# Editing a minibinder against an Enterobacteriaceae lysozyme

The target was a lysozyme from Enterobacteriaceae, and the binder was a 67-residue miniprotein. Every structure and binding outcome here came from computation rather than experiment.

Target sequence: MNAKIRYGLSAAVLALIGAGASAPEILDQFLDEKEGNHTTAYRDGAGIWTICRGATRGDGKPVIPGMKLSKEKCDRVNAIERDKALAWVEKNIRVPLTEPQKAGIASFLSVQHWPR

Starting design: MVEIKADNKSKGILKVLQIFDLGNGKWRFIIKRIDLKTGKEEILESVTVDKSEVLDTLIKFVEKYFN

Co-folded model of the target and the binder:
């Protein structure tokens, strides 16, 4: 099985990687595709209440059923959560990583909602 | 069922870290080496850990295999 095909990095993500894009740029594209951006709280595939681009906290609070945030607030939540995941990678991984590697590890943290 | 790729394509070799939630509080990590010319896969290491050990295991595998 070819990992590029089975779990599907999109042409857009692959183009960013090929162009030498930064980890935040790669991660934004990947998470936008994987999670979408939902202004009303929803349950993810694991049954966890989420909002925006898969965040479990919105506007400084845990997500609850019925929570709504504006698109503008979701953009800020998404940027904060992206930067937290990348900061975790920078803090905890002590070997040099490429930008795609940083984005890949950070995406696992975001999708699986690991505490940081 | 979550797969993290770390691209080490030098000399036609790709390393891939796969992480599986087994659904019983256990998580399985598999690190593979794939020969891009032949498509042959070789498992370099495989471990199953409790959920509490997942982040430490991730760090260990990344630092050991992706540099």
């Amino acid at each position: 099985m070819n990992a590029k095909i089975r779990y599907g990095l999109s042409a857009a993500v692959l183009a960013l990687i090929g162009a030498g894009a930064s980890a935040p740029e790669i991660l934004d594209q990947f998470l936008d595709e994987k999670e979408g951006n939902h202004t009303t709280a929803y349950r993810d595939g694991a049954g966890i209440w989420t909002i925006c681009r898969g965040a479990t906290r919105g506007d400084g609070k845990p997500v609850i059923p019925g929570m709504k945030l504006s698109k503008e607030k979701c953009d800020r939540v998404n940027a904060i959560e992206r930067d937290k995941a990348l900061a975790w990678v920078e803090k905890n991984i002590r070997v040099p990583l490429t930008e795609p590697q940083k984005a890949g590890i950070a995406s696992f943290l975001s999708v699986q909602h690991w505490p940081r | 069922m979550v797969e993290i790729k770390a691209d080490n394509k030098s000399k036609g070799i790709l390393k891939v870290l796969q992480i599986f939630d087994l659904g019983n509080g256990k998580w399985r990590f598999i690190i593979k080496r794939i020969d891009l010319k032949t498509g042959k896969e070789e498992i370099l290491e495989s471990v199953t850990v409790d959920k509490s050990e997942v982040l430490d295991t991730l760090i260990k595998f990344v630092e050991k295999y992706f540099n």

The binder's helix lay against a largely hydrophobic surface, with K51, V54, L55, L58, I59 and V62 covering target W88, N92, I93, I105, F108 and W114. Binder E63 hydrogen-bonded to the backbone of target R94. From the binder's strands, V2, I19 and W27 met target F108, and I4 met target I105. Binder K9 sat close to a like charge, target K4.

Each round made replacements in the parent sequence, the best binder up to that point.

## Round 1

E to W at position 3 was paired with V to F at position 54. E3 had grazed target R6 and Y7, while V54 had rested on target F108 and W114. The pair left the predicted hold far looser than the parent sequence's. No reliable pose emerged. Phenylalanine may have crowded the helix face, though either replacement could have been responsible.

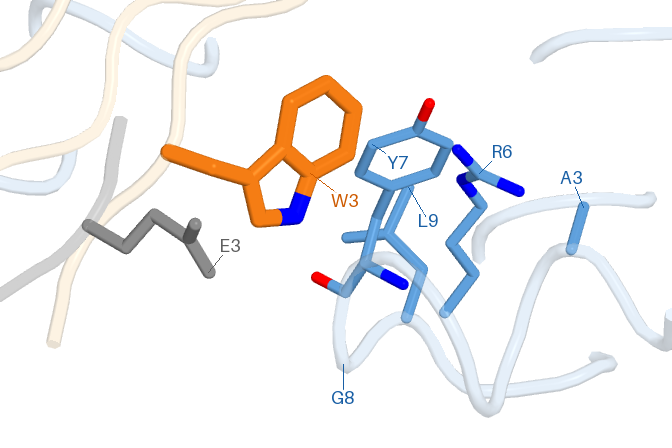
E to W at position 3, with the old side chain gray, the new one orange and target residues, including R6 and Y7, blue. Dashes in these pictures mark polar contacts in a single prediction; the description keeps to bonds found in a majority of the models.

## Round 2

The replacements were E to L at position 3, K to N at 5, E to S at 41 and L to F at 58. E3 had brushed target R6 and Y7, K5 had met target K4, and L58 target F108; E41 had no steady partner. Bearing these, the binder was predicted to bind far less strongly. It could not be placed with confidence, so no contacts explained the loss.

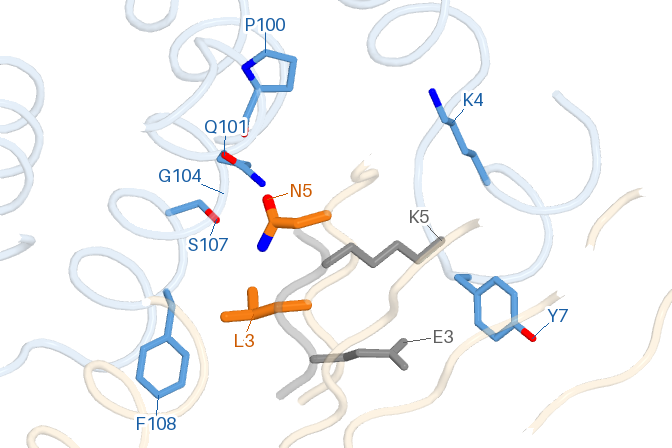
K to N at position 5 and E to L at 3, with target K4, Y7 and F108.

## Round 3

N to S at position 8 changed a loop residue with no lasting target contact. This binder was predicted to stick better than the parent sequence, and S8 was carried forward. Serine only skimmed target T98 and Q101, but binder A6 gained a backbone hydrogen bond to target Q101, and binder F66 settled against target Q101 and I105. The smaller side chain probably let the loop seat more closely.

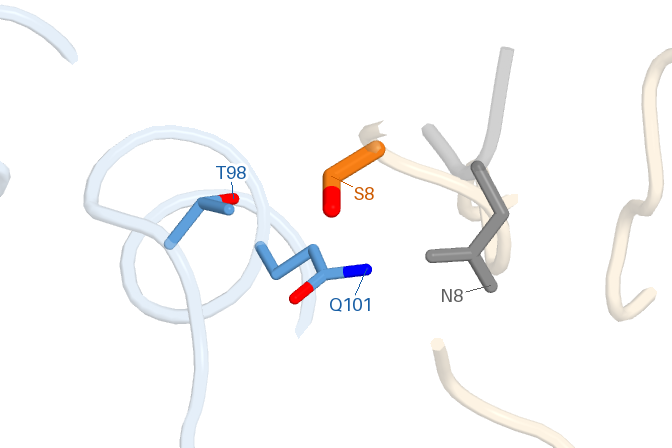
N to S at position 8, with target T98 and Q101.

## Round 4

I to H at position 4 came with T to Y at 38. I4 had lain against target G104 and I105; T38 had no regular partner. In the model, the pair appeared to impair binding severely. H4 met target F108, Y38 stayed unengaged, and the pose shifted, undoing the contacts gained in round 3. Polar histidine likely suited the hydrophobic patch poorly, although it was not tested alone.

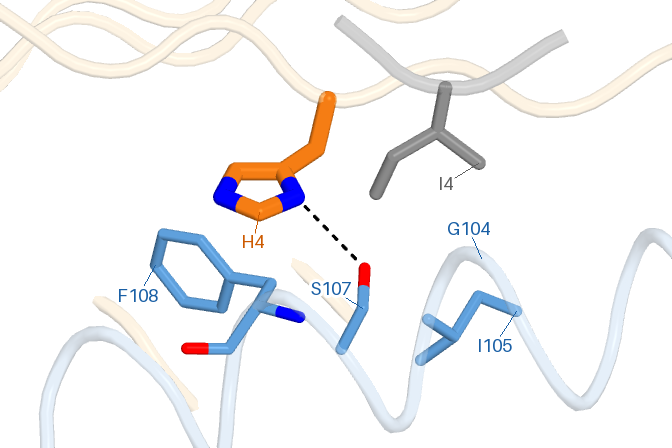
I to H at position 4, with target G104, I105 and F108.

## Round 5

This round combined V to T at position 2, K to G at 9, Q to E at 18 and I to L at 31. V2 had leaned on target F108 and Q18 had grazed target R6; the others had no steady contact. This form was predicted to grip more tightly and became the parent sequence.

Contacts at all four positions were unchanged, and binder N67 lost a hydrogen bond to the backbone of target P96. Removing a lysine and adding a glutamate may have suited the positive target K4 and R6, but no single replacement could be credited.

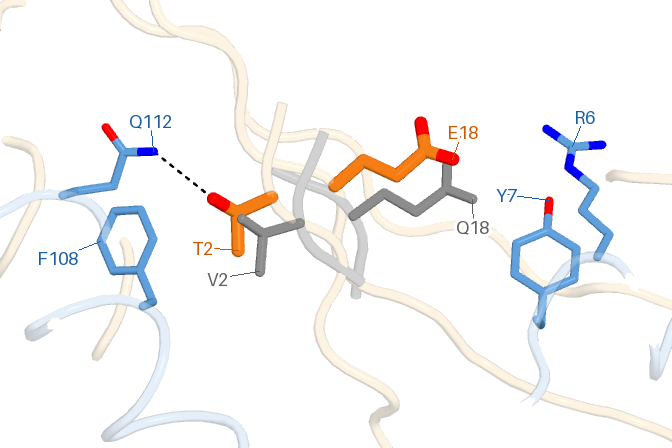
V to T at position 2 and Q to E at 18, with target R6 and F108.

## Round 6

The replacements were K to M at position 5, T to M at 38, K to F at 51 and I to L at 59. K5 had touched target Y7, K51 target W114, and I59 target W88, N92 and I93; T38 had been unengaged. Together they left the computed hold much looser. Without a dependable pose, the cause remained unclear.

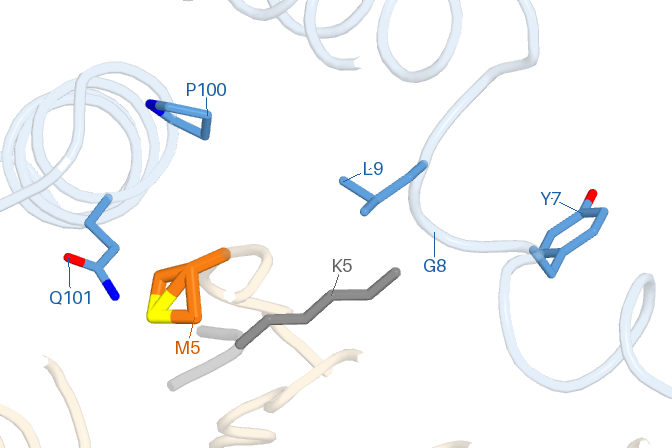
K to M at position 5, with target Y7, G8 and L9.

## Round 7

E to I at position 3 accompanied K to L at 51. E3 had rested on target Y7, and K51 on target W114. Bearing both, the binder was expected to bind much less strongly. L51 kept its partner, but I3 disengaged. The hydrogen bond from binder A6 disappeared, as did contacts from L58 to target W88 and I59 to target N92. Losing an acid near target R6 may have contributed.

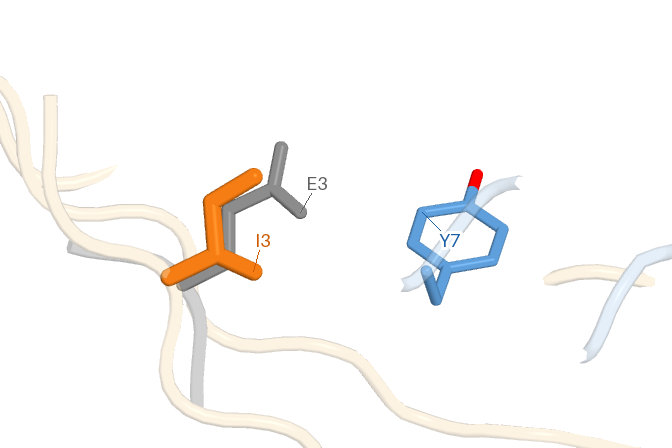
E to I at position 3, with target Y7.

## Round 8

E to K at position 18 reversed the charge of a strand residue that had lightly touched target R6. The modelled binder stuck far worse than the parent sequence. K18 found no steady partner, and binder E41 lost its salt bridge to target R6. Contacts with target Q101 and I105 also went, despite gains at target R94 and V95. Repulsion between lysine and the target's arginine was a plausible cause.

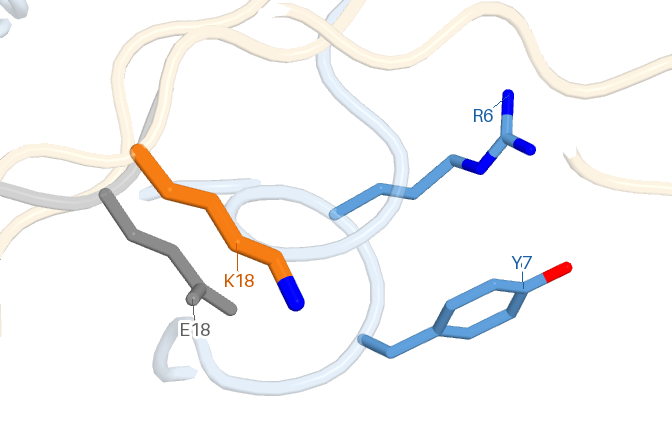
E to K at position 18, with target R6 and Y7.

## Round 9

F to K at position 20 was paired with W to F at 27. F20 had no lasting contact, while W27 had touched target F108, Q112 and W114. The pair appeared to improve predicted binding, and both were carried forward. F27 retained only target W114, K20 stayed unengaged, and binder E41 lost its salt bridge to target R6. A smaller ring might have eased the fit, but the contacts did not explain the gain.

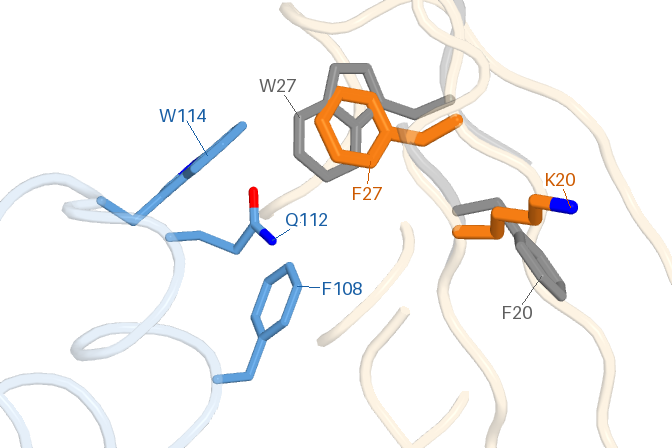
W to F at position 27 and F to K at 20, with target F108, Q112 and W114.

## Round 10

K to I at position 32 altered a strand residue without a steady target partner. This form was predicted to grip far less tightly. I32 was also unengaged, yet target R6 traded its salt bridge from binder E3 to E41, binder L14 moved from target Y7 to target A3, and binder A6 lost its hydrogen bond. The effect was presumably indirect, passed through the sheet.

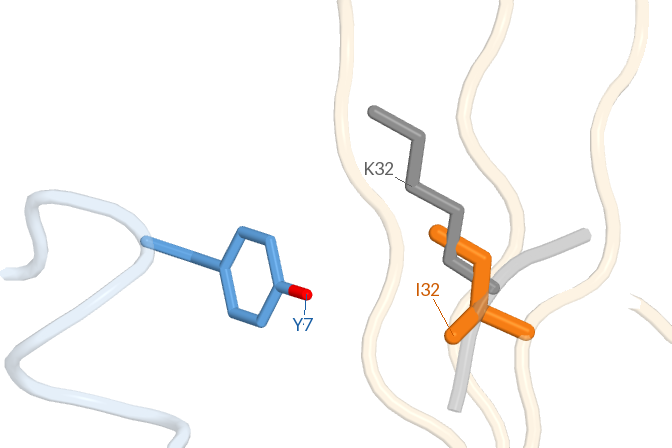
K to I at position 32, with target Y7.

## Round 11

V to E at position 16 came with K to R at 51. V16 had lain against target Y7, and K51 against target W114. These left the predicted hold far looser. E16 formed a salt bridge with target R6 and R51 kept its partner, but the binder shifted, losing the contacts of its K5 with target Y7 and L9 and its A6 with target Q101. The new charge pair may have drawn the sheet out of place.

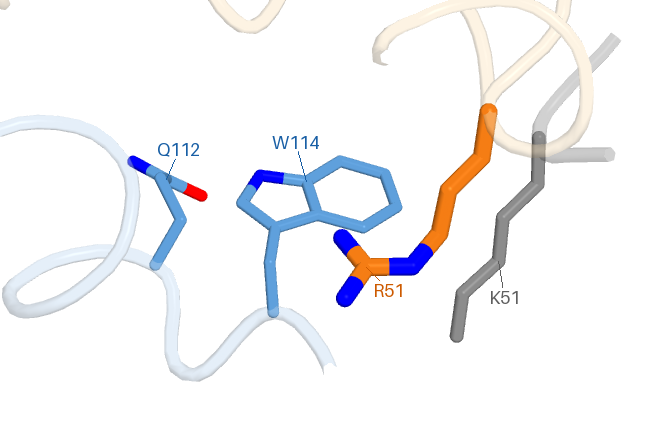
K to R at position 51, with target Q112 and W114.

## Round 12

The replacements were E to D at position 3, I to V at 4, L to F at 36 and E to I at 41. E3 had formed a salt bridge with target R6, and I4 had covered target G104, I105 and F108. L36 had touched target A3, and E41 had hydrogen-bonded to target Y7.

Bearing these, the binder bound much less strongly in the model. The pose moved: D3 met target F108 and Q112, V4 met target Y7, and F36 and I41 were unengaged. The shorter side chains at 3 and 4 perhaps failed to anchor the first strand.

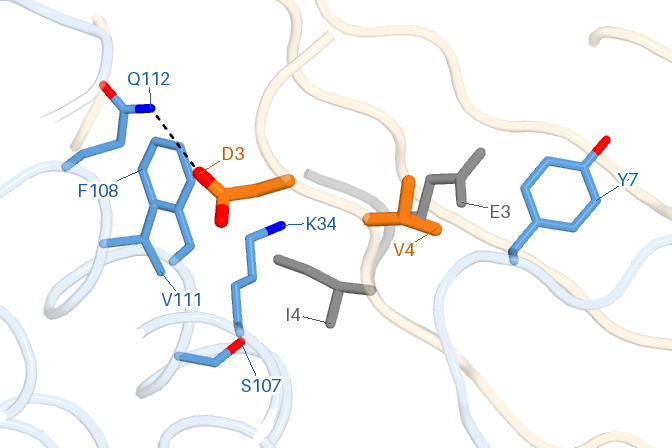
E to D at position 3 and I to V at 4, with the old binder laid onto the new pose beside target Y7, F108 and Q112.

## Round 13

This round combined I to F at position 34, E to V at 41, L to I at 55 and N to K at 67. I34 and E41 had engaged target Y7, L55 had met target W88 and W114, and N67 had brushed target V95. This binder was predicted to stick far worse than the parent sequence.

F34 and I55 kept their partners, whereas V41 and K67 had none. Binder E3 lost its salt bridge, and binder L14 and V16 left target Y7, suggesting disrupted packing around that tyrosine.

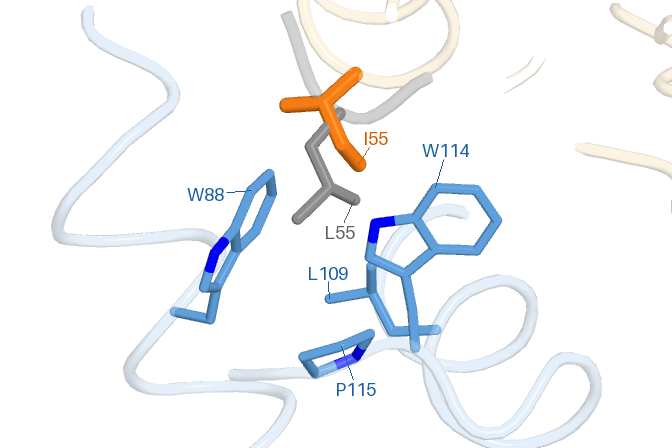
L to I at position 55, with target W88 and W114.

## Round 14

F to N at position 66 replaced a residue that had rested on target Q101 and I105, with a backbone hydrogen bond to the former. It appeared to impair computed binding greatly. N66 bonded instead to the backbone of target P96, and the pose shifted, costing binder I4 and K5 contacts. A small amide probably could not supply the ring's hydrophobic support.

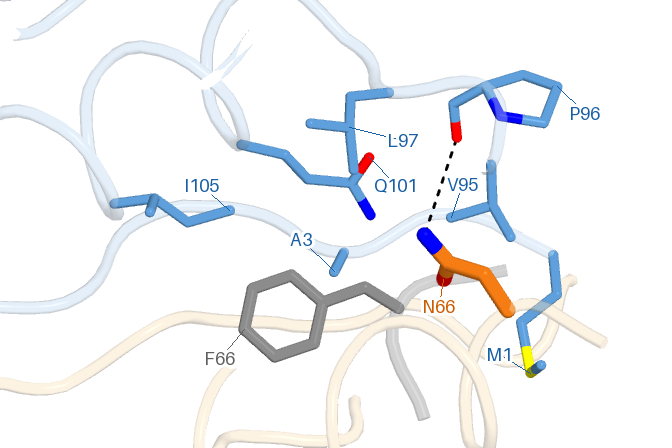
F to N at position 66, with target P96, Q101 and I105.

## Round 15

N to F at position 67 changed the binder's C-terminal residue, which had just reached target V95. This form was expected to grip much less tightly. No trustworthy pose was found. A bulky ring may have disturbed the neighbouring binder F66, but that remained conjecture.

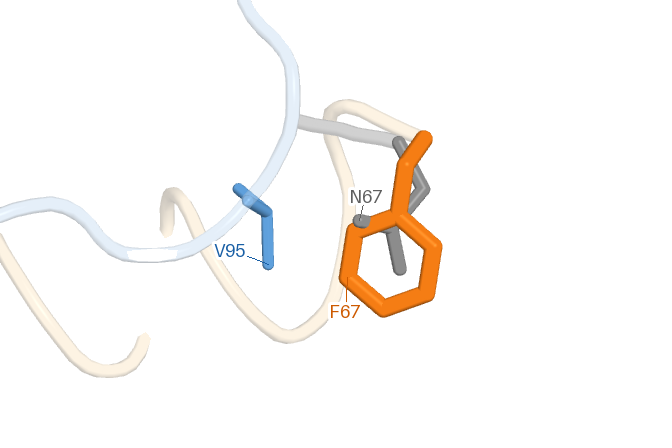
N to F at position 67, with target V95.

## Round 16

I to T at position 59 altered a helix residue seated against target W88, N92 and I93. It left the modelled hold far looser. T59 reached only target I93, and binder I4 and K5 lost contacts, although binder E41 regained its salt bridge. Threonine was likely too small and polar to fill the site.

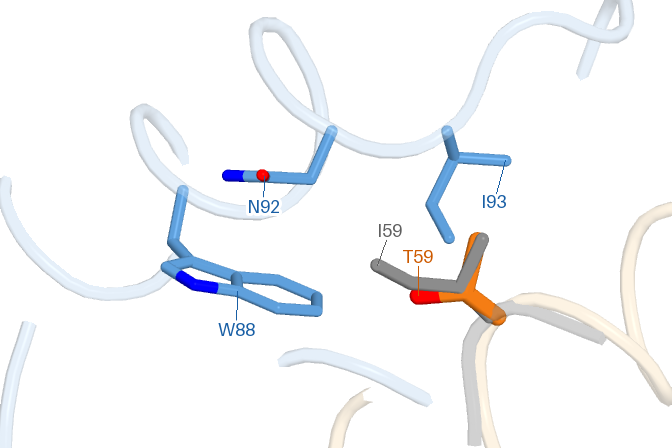
I to T at position 59, with target W88, N92 and I93.

## Round 17

L to E at position 58 accompanied N to E at 67. L58 had pressed against target W88 and F108, and N67 had grazed target V95. Bearing both, the binder was predicted to bind far less strongly. Its placement was uncertain. Burying a carboxylate against aromatic rings is costly, which made position 58 the likelier cause.

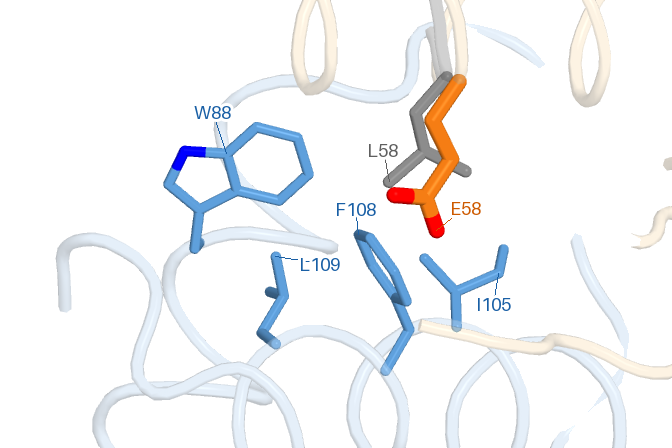
L to E at position 58, with the variant laid onto the earlier pose beside target W88 and F108.

## Round 18

The replacements were M to R at position 1, T to Y at 2, I to W at 19 and I to M at 34. M1 had skimmed target R6, T2 and I19 had met target F108, and I34 target Y7. In the prediction, this form gripped far less tightly. No convincing pose emerged; two large rings may have overcrowded target F108.

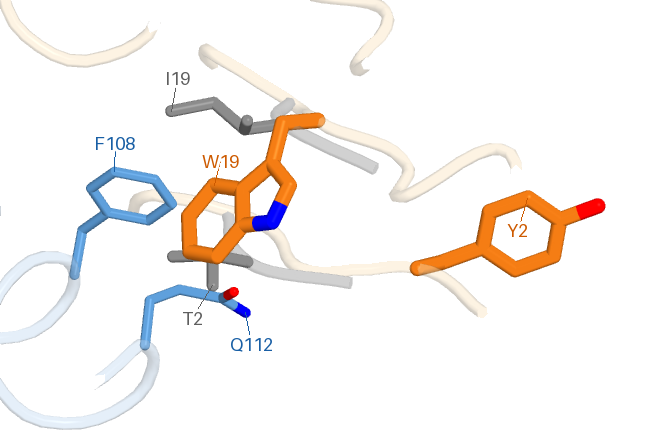
T to Y at position 2 and I to W at 19, with the variant laid onto the earlier pose beside target F108 and Q112.

## The best design

The round 9 design was the best overall: MTEIKADSGSKGILKVLEIKDLGNGKFRFILKRIDLKTGKEEILESVTVDKSEVLDTLIKFVEKYFN

It carried T2, S8, G9, E18, K20, F27 and L31. It was predicted to bind far better than the starting design, with a confidently modelled interface.

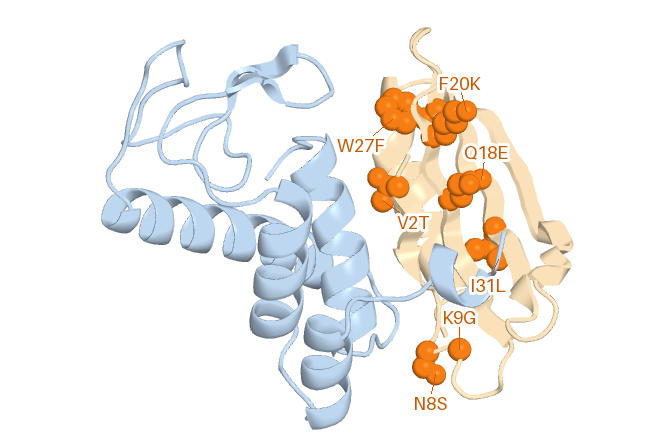
The final complex, with the target pale blue, the binder pale orange and side chains that differ from the start as orange spheres.

## What this target wants

The predictions favored a hydrophobic helix face, with binder V54, L55, L58, I59 and V62 covering target W88, I93, I105, F108 and W114. Binder I4 and I19, a small T2 and an aromatic F27 extended that packing. Single replacements most directly supported a sizeable aliphatic side chain at 59 and a hydrophobic ring at 66.

At the edges, they favored serine at binder position 8, which accompanied the hydrogen bond from binder A6 to target Q101. Binder K5 and E63 bonded to the target backbone, and binder K51 lay on target W114. Target R6 was best met by glutamates at binder positions 3 and 18, and target Y7 by aliphatic residues at 14, 16 and 34 plus a hydrogen bond from binder E41.

The predictions disfavored lysine at binder position 18, small polar residues at 59 or 66, isoleucine at 32 and phenylalanine at 67. Less certainly, because those replacements came in groups, they argued against charge at 58, giving up E3, I4 or K51, and adding bulky rings around target F108.